# Nanobody mutants against a bacterial BamE domain-containing protein

The target was a bacterial outer membrane protein assembly factor BamE domain-containing protein.

Target sequence: MVSTLTILTFYPSCTTAQDDEILMLQKKISELENRIKELEGILMIYKEPEKILSETGQGWQNKKNWRSLKPGMTEEQVRAVLGEPIKRINGIKTLWYYPNIFSSYVSFDENGRLTMWNEP

Starting nanobody, numbered sequentially along the chain: QVQLQESGGGLVQPGGSLRLSCAASGSFYYIWLMGWYRQAPGKQREQVATIFDDEDTVYADSVKGRFTISRDNAKNTVYLQMNSLKPEDTAVYYCNALASLSDGKLEFSWGQGTQVTVSS

Predicted starting complex, target first:
């Protein structure tokens, strides 16, 4: 039989060491999170202007984004590339209108799949 | 093919009014929108006003409250009432339309433009 005194002396010392290690790891996590945020900011500076316009919801102003469209894209995929249209027309066809310098549209079939568009 | 014929341009003093008309003719099945763009010397072409098949309208901020777009569906004609004209409104005004053509194409068509000059 193990003595009650021996059992009591083994348990308290491990808790203090683990608490210090957890605190140090938490500090490291915070430092790494700050570094990730800084690196993400640097990466945004090197991104092409077309990518920045897409991420701000104004991708329709960039001609390269129009050239990346492919038949069969969903409305969500088109919105991610071009951003919100100024007008959505829902009738015999679903059309999205963008007021580019030469006017542009995209159209979708009854299943919400991209079918036609004009490139600016 | 859609042919667009503009009329109503001219020379007017500041504070005056003009009414532009644009009549659509040709081989089309349905007109989704009609509108007006303008281009001043040395500037990019810009949207002025657009009216959609549901009669919703969109205006450039610089013309809101002064210009009114309307249409006559029976004549496939769009009108632009321009009031309180300013020298900054001087431009060539172009009519456009997005139409489903009889051959199944969906295209923007443009008029040849009509000159509006606002000068004292």
């Amino acid at each position: 039989m193990v003595s009650t005194l021996t059992i009591l002396t083994f348990y308290p010392s491990c808790t203090t060491a683990q608490d210090d290690e957890i605190l140090m790891l938490q500090k490291k996590i915070s430092e790494l999170e700050n570094r990730i945020k800084e690196l993400e900011g640097i990466l945004m500076i090197y991104k092409e202007p077309e990518k920045i316009l897409s991420e701000t919801g104004q991708g329709w102003q960039n001609k390269k984004n129009w050239r990346s469209l492919k038949p069969g894209m969903t409305e969500e995929q088109v919105r991610a590339v071009l951003g919100e249209p100024i007008k959505r027309i829902n009738g015999i066809k679903t059309l999205w209108y963008y007021p580019n310098i030469f006017s542009s549209y995209v159209s979708f079939d009854e299943n919400g799949r991209l079918t036609m568009w004009n490139e600016p | 093919q859609v042919q667009l014929q503009e009329s109503g341009g001219g020379l007017v003093q500041p504070g005056g009014s003009l009414r532009l008309s644009c009549a659509a003719s040709g081989s089309f099945y349905y007109i989704w929108l009609m509108g007006w763009y303008r281009q001043a010397p040395g500037k990019q072409r810009e949207q002025v006003a657009t009216i959609f098949d549901d009669e919703d309208t969109v205006y450039a901020d610089s013309v809101k409250g002064r210009f009114t777009i309307s249409r006559d569906n029976a004549k496939n004609t769009v009108y632009l009432q321009m009031n309180s004209l300013k020298p900054e409104d001087t431009a060539v005004y172009y009519c456009n339309a997005l139409a489903s053509l009889s051959d199944g194409k969906l295209e923007f068509s443009w008029g040849q433009g009509t000159q509006v000059t606002v000068s004292s």

All structures and effects described here were predicted by computation and judged at the binding interface, not measured.

## CDR3 and CDR2 at the target's strands and K93

S100→V, in the nanobody's CDR3, was predicted to destabilize the complex severely. The serine had only grazed target K93, and the valine mutant could not be placed reliably on the target. So slight a contact does not explain the result, though a branched, nonpolar side chain may have disturbed the shape of the loop.

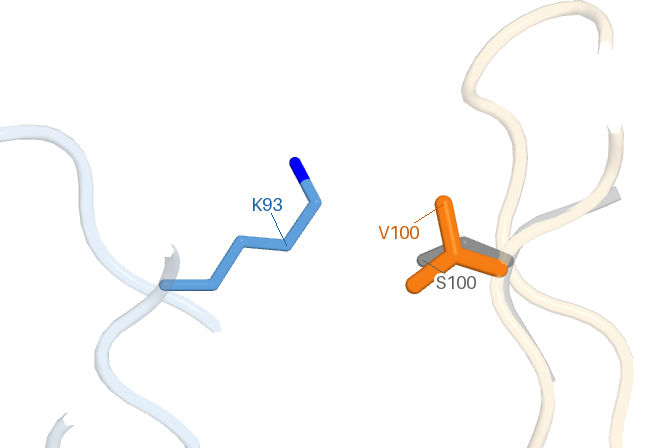
S100→V beside target K93, overlaid on the earlier pose, with the old side chain in gray, the new one in orange and target residues in blue. Throughout, dashed lines are the polar contacts of just the one model drawn; some don't hold up in repeat predictions, and the text doesn't count them.

F52→W, in CDR2, ranked far below the starting design, which remained the current lead. The phenylalanine had rested against K87, I89 and Y97 on the target's strands, whereas tryptophan gave no dependable binding pose. It kept the aromatic character, so its larger ring system was the likely difficulty.

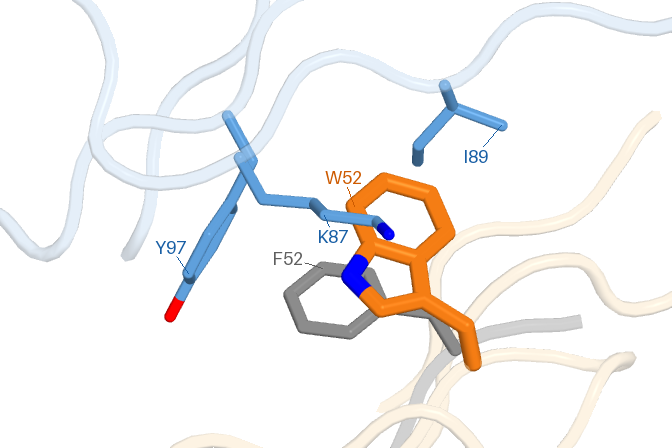
F52→W overlaid on the earlier pose, with target K87, I89 and Y97.

F52→E also brought a large predicted loss. Glutamate might in principle have paired with target K87, but the mutant found no convincing position. The nanobody's D54 and D56 already formed salt bridges with that lysine, and another acid probably could not make up for the ring that had covered target I89 and Y97.

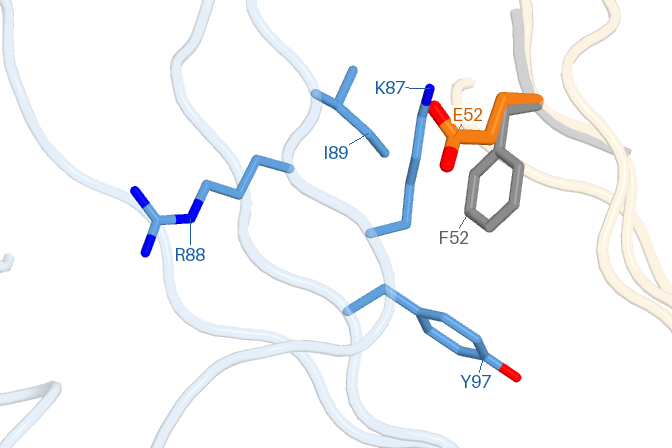
F52→E overlaid on the earlier pose, with target K87, R88, I89 and Y97.

The CDR3 mutant L106→R ranked much lower than the current lead. Leucine had lain against target Y105 and M116, and its backbone had hydrogen-bonded to that tyrosine. With arginine, the placement became uncertain, suggesting that a long, positively charged side chain was a poor match for this largely nonpolar patch.

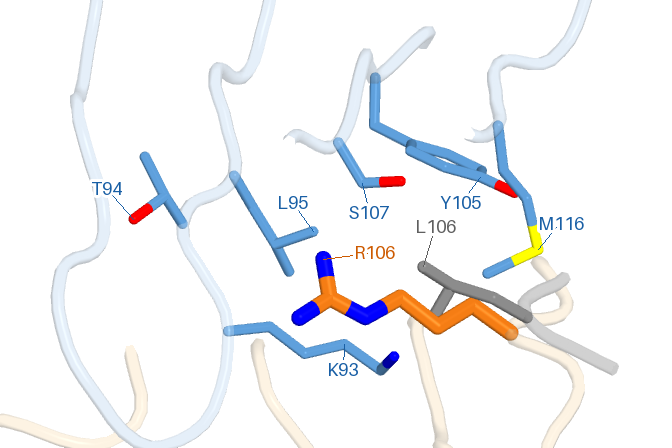
L106→R overlaid on the earlier pose, with target residues including K93, L95, Y105 and M116.

## CDR1 and the surface around target I92 and Y97

W32→F, in CDR1, was predicted to stabilize the complex and became the current lead. Phenylalanine touched the same target residues as tryptophan had: I89, I92, K93 and L95. Elsewhere, the nanobody's Y30 came to rest on target I92, while its F108 lost contact with target N118. The smaller ring may have let CDR1 settle more closely while still covering the aliphatic side chains.

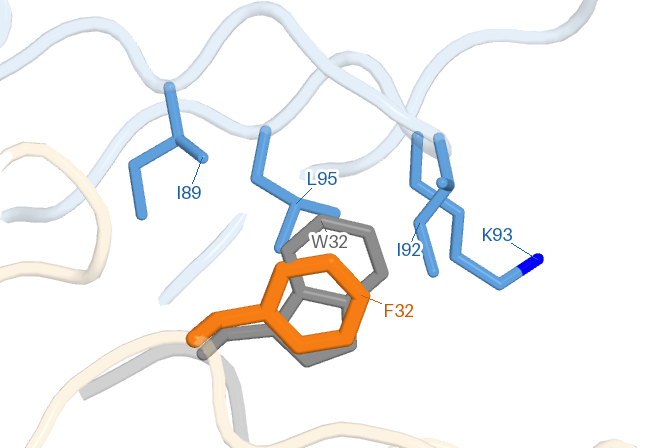
W32→F with target I89, I92, K93 and L95.

Next door, L33→M left the ranking essentially unchanged and was not kept. Methionine leaned on target Y97 as leucine had, although a contact between the nanobody's Q44 and target I101 disappeared. Either medium-sized hydrophobic side chain seemed adequate against the tyrosine.

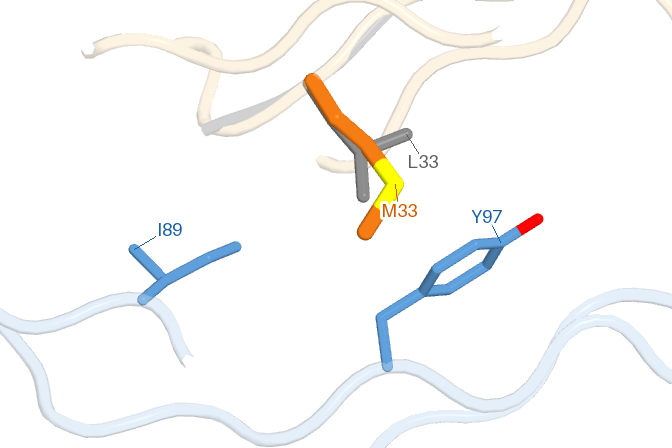
L33→M with target I89 and Y97.

For L98→I, in CDR3, the prediction was a large loss. Leucine had sat against target Y105, and the mutant yielded no trustworthy pose. Isoleucine is equally large and similarly nonpolar but branches closer to the backbone, which may have been awkward among the neighbors it had in this design. The contacts offered no firmer explanation.

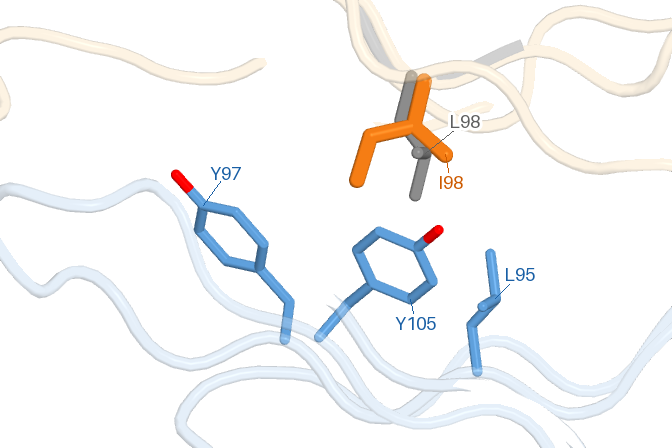
L98→I with target L95, Y97 and Y105.

Y29→L, in CDR1, ranked about level with the current lead and was set aside. Neither tyrosine nor leucine touched the target consistently, which probably explains why exchanging an aromatic side chain for an aliphatic one mattered so little.

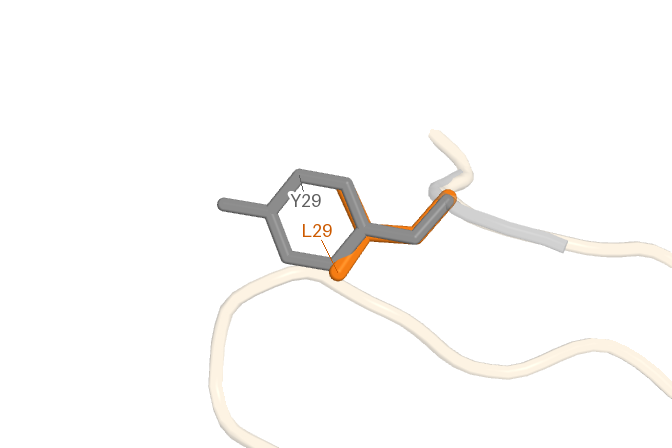
Y29→L, with no target residue near enough to be drawn.

## Aromatic positions across the interface

The double mutant F52→P + F108→Y was predicted to destabilize the complex. The nanobody moved to a different pose, in which P52 had no lasting contact with the target in place of the old ones with K87, I89 and Y97. In CDR3, F108 had lain against target Y97, S103, S104 and Y105, but Y108 merely brushed target M44. With both rings changed and the pose shifted, the loss could not be assigned to either mutation.

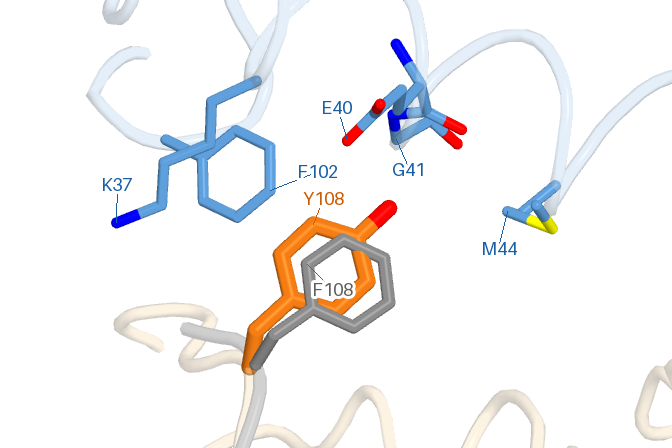
F108→Y with the old nanobody overlaid on the new pose, showing target K37, E40, G41, M44 and F102.

On its own, F108→Y ranked far lower than the current lead. Tyrosine stayed against target S103 and Y105 and formed a hydrogen bond to the S103 backbone, but it no longer lay on target Y97 or S104. The nanobody's T50 gained a hydrogen bond to target Y97, while L106 lost its backbone bond to target Y105. The added hydroxyl may have forced an already bulky ring into a poorer position, at a cost the new hydrogen bonds did not repay.

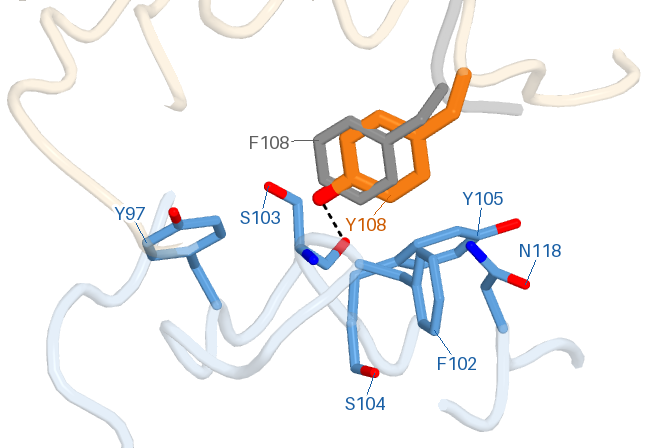
F108→Y with target Y97, F102, S103, S104, Y105 and N118.

A large predicted loss followed F32→G + L33→Y in CDR1. Phenylalanine had covered target I89, I92, K93 and L95, leucine had met target Y97, and without them no reliable complex emerged. One mutation removed a side chain while the other enlarged its neighbor, and this mutant alone could not separate their effects.

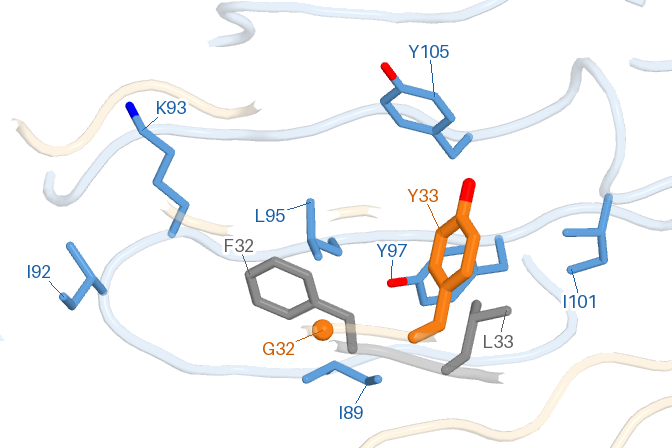
F32→G + L33→Y with target residues including I89, I92, K93, L95 and Y97.

F32→M was predicted to be strongly destabilizing. The ring's contacts with target I89, I92, K93 and L95 gave way to an uncertain pose. Methionine is hydrophobic too, but it is narrow and flexible, so this patch seemed to favor the broad, rigid face of an aromatic side chain.

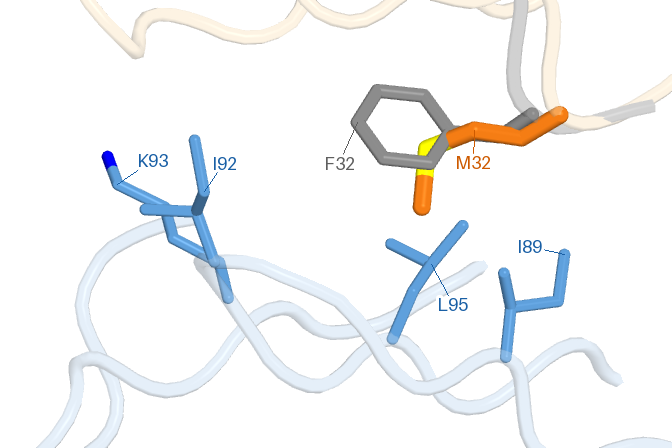
F32→M with target I89, I92, K93 and L95.

The single mutant F32→G likewise ranked far lower. Glycine left no side chain to cover target I89, I92, K93 and L95, and the nanobody could not be positioned with any certainty. This mutation was therefore enough to produce a loss like that of the CDR1 double mutant, leaving the effect of L33→Y unknown.

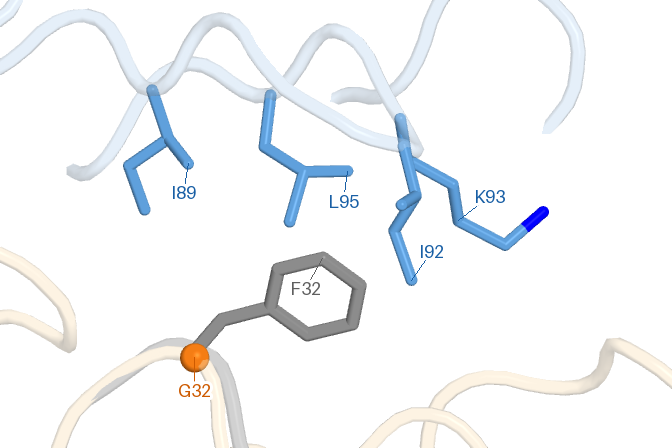
F32→G overlaid on the earlier pose, with target I89, I92, K93 and L95.

## The target's P99–Y105 segment

V58→L + F108→N gave a large predicted gain and became the current lead, with both mutations joining W32→F. In CDR2, the longer leucine kept valine's contact with target I86 and also reached target P99. At position 108, asparagine exchanged the ring's contacts with target Y97 and S103–Y105 for hydrogen bonds to the backbone of target F102 and S103. A compact amide is well suited to pairing with the exposed backbone of a loop.

Other nanobody residues adjusted as well. R45 hydrogen-bonded to the backbone of target I101, W110 met target S103, and the G104 backbone bonded to target K93. L106 lost its backbone bond to target Y105, as it had with F108→Y, so that bond was apparently dispensable. Neither mutation was tested alone, and the gain belonged to the pair.

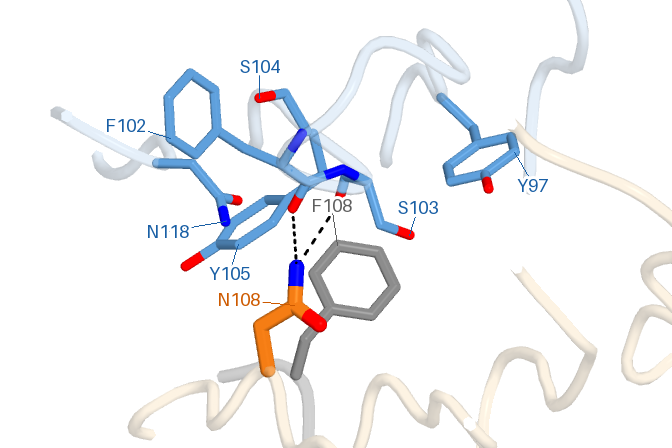
F108→N with target Y97, F102, S103, S104, Y105 and N118.

L98→I, made again on this new background, ranked higher and was carried forward into the current lead. Where leucine had touched only target Y105, isoleucine contacted both Y97 and Y105, and the nanobody's L106 gained a contact with target L95. The same mutation had been a large predicted loss when V58 and F108 were present. F108 had occupied those same target tyrosines, so its replacement may have freed room for isoleucine's branch, although V58→L could also have contributed.

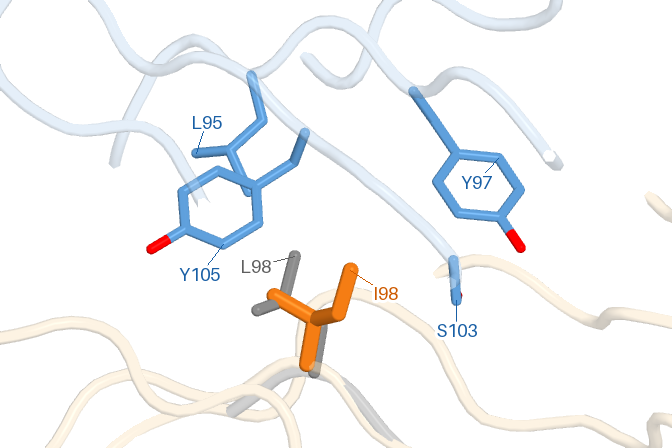
L98→I with target L95, Y97, S103 and Y105.

N108→S made no appreciable difference to the ranking, and asparagine was retained. Serine kept the hydrogen bond to the backbone of target S103 but not the one to F102. The nanobody's L106 recovered its backbone bond to target Y105, while Y37 and L58 lost their contacts with target I101 and P99, respectively. These changes seemingly balanced out. Tyrosine had also bonded to the S103 backbone, so small size probably mattered here as well as polarity.

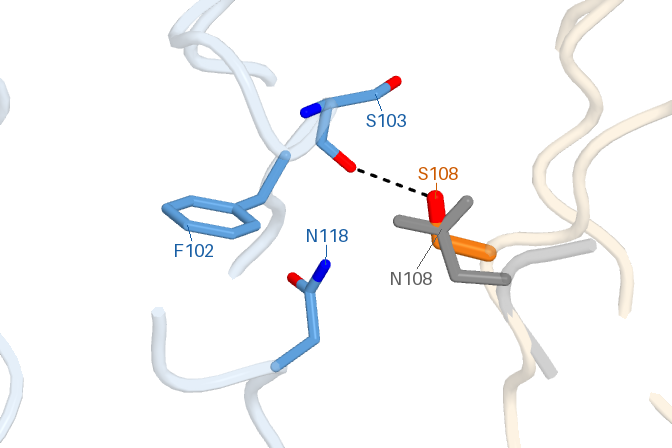
N108→S with target F102, S103 and N118.

## The target's K87–L95 side

F52→V, in CDR2, was predicted to destabilize the complex greatly. Phenylalanine had still spanned target K87, I89 and Y97, and the valine mutant had no credible pose. Valine is nonpolar but was presumably too short to bridge those residues. Together with the tryptophan and glutamate mutants, this pointed to a need for both the size and the character of a phenyl ring.

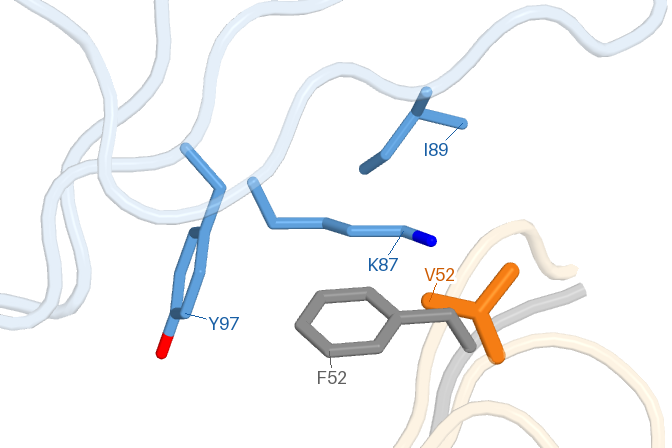
F52→V overlaid on the earlier pose, with target K87, I89 and Y97.

The CDR3 mutant G104→D ranked roughly the same as the current lead and was not adopted. Glycine had been in marginal contact with target K93 and M116, and aspartate only skimmed M116, forming no salt bridge with the lysine. The backbone of the nanobody's D103 gained a hydrogen bond to target K93, and Y30 touched target G91. The position seemed peripheral enough to accept a charge without benefiting from it.

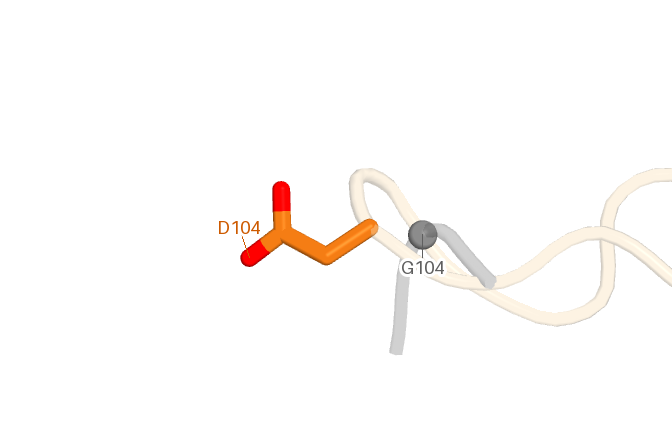
G104→D, with no target residue close enough to be shown.

F32→E, in CDR1, produced a predicted loss. Glutamate kept the contact with target L95 but gave up those with I89, I92 and K93, and the nanobody's Y30 also left target I92. No salt bridge to K93 appeared. The ring had probably used that lysine's hydrocarbon stem as part of a nonpolar surface, which an acid covered poorly.

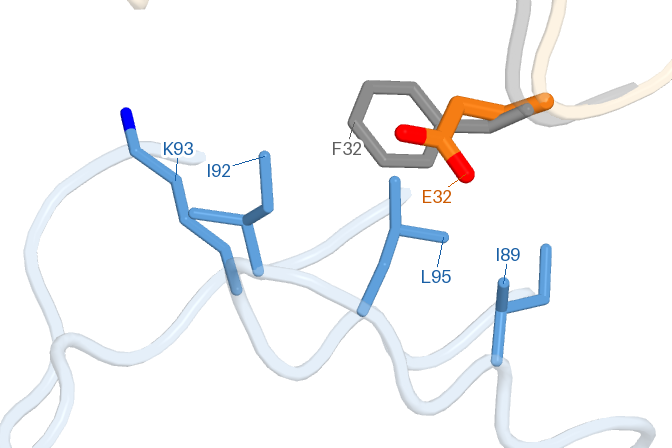
F32→E with target I89, I92, K93 and L95.

## The resulting interface

The best design overall carried W32→F + V58→L + L98→I + F108→N. It ranked far above the starting nanobody, and its interface was predicted with confidence.

Its sequence: QVQLQESGGGLVQPGGSLRLSCAASGSFYYIFLMGWYRQAPGKQREQVATIFDDEDTLYADSVKGRFTISRDNAKNTVYLQMNSLKPEDTAVYYCNAIASLSDGKLENSWGQGTQVTVSS

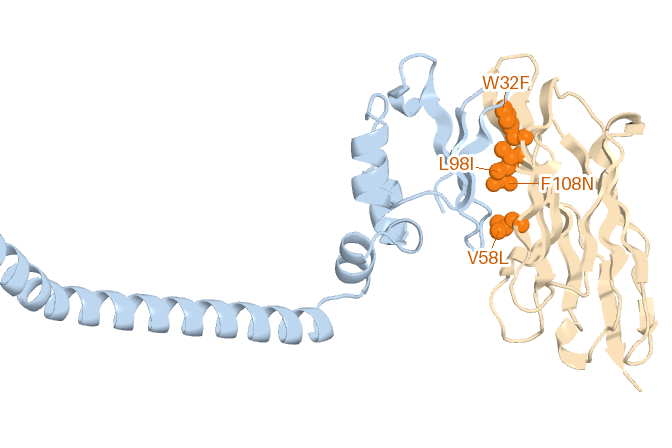
The whole final complex, with the target in pale blue, the nanobody in pale orange and the side chains that differ from the start as orange spheres.

The predictions favored a nanobody that laid hydrophobic side chains across the target's strands, with phenylalanine at positions 32 and 52. F32 covered target I89, I92, K93 and L95, and F52 covered target K87, I89 and Y97. Tryptophan served less well at 32 and poorly at 52, and every nonaromatic replacement tried at either position ranked lower. That included glutamate, despite the neighboring target lysines.

Around target Y97, Y105 and M116, the favored side chains were medium-sized and nonpolar: leucine or methionine at 33, leucine rather than arginine at 106, and isoleucine at 98. That isoleucine was favored only with L58 and N108 in place. At the backbone of target F102 and S103, the predictions preferred a small polar residue at 108, asparagine or serine, in designs that also had leucine at 58 against target I86. Tyrosine at 108 and valine at 100 were both disfavored, while the peripheral positions 29 and 104 tolerated the mutations tried.

The remaining contacts were never tested by mutation. The nanobody's D54 and D56 formed salt bridges with target K87, and Y37 hydrogen-bonded to target Y97, S103 and the N100 backbone. R45, Q47, N96 and W110 engaged the target's P99–S103 loop. The best-ranked model kept all of these residues around its hydrophobic center, combining close-fitting rings on the target's strands with hydrogen bonds along that loop.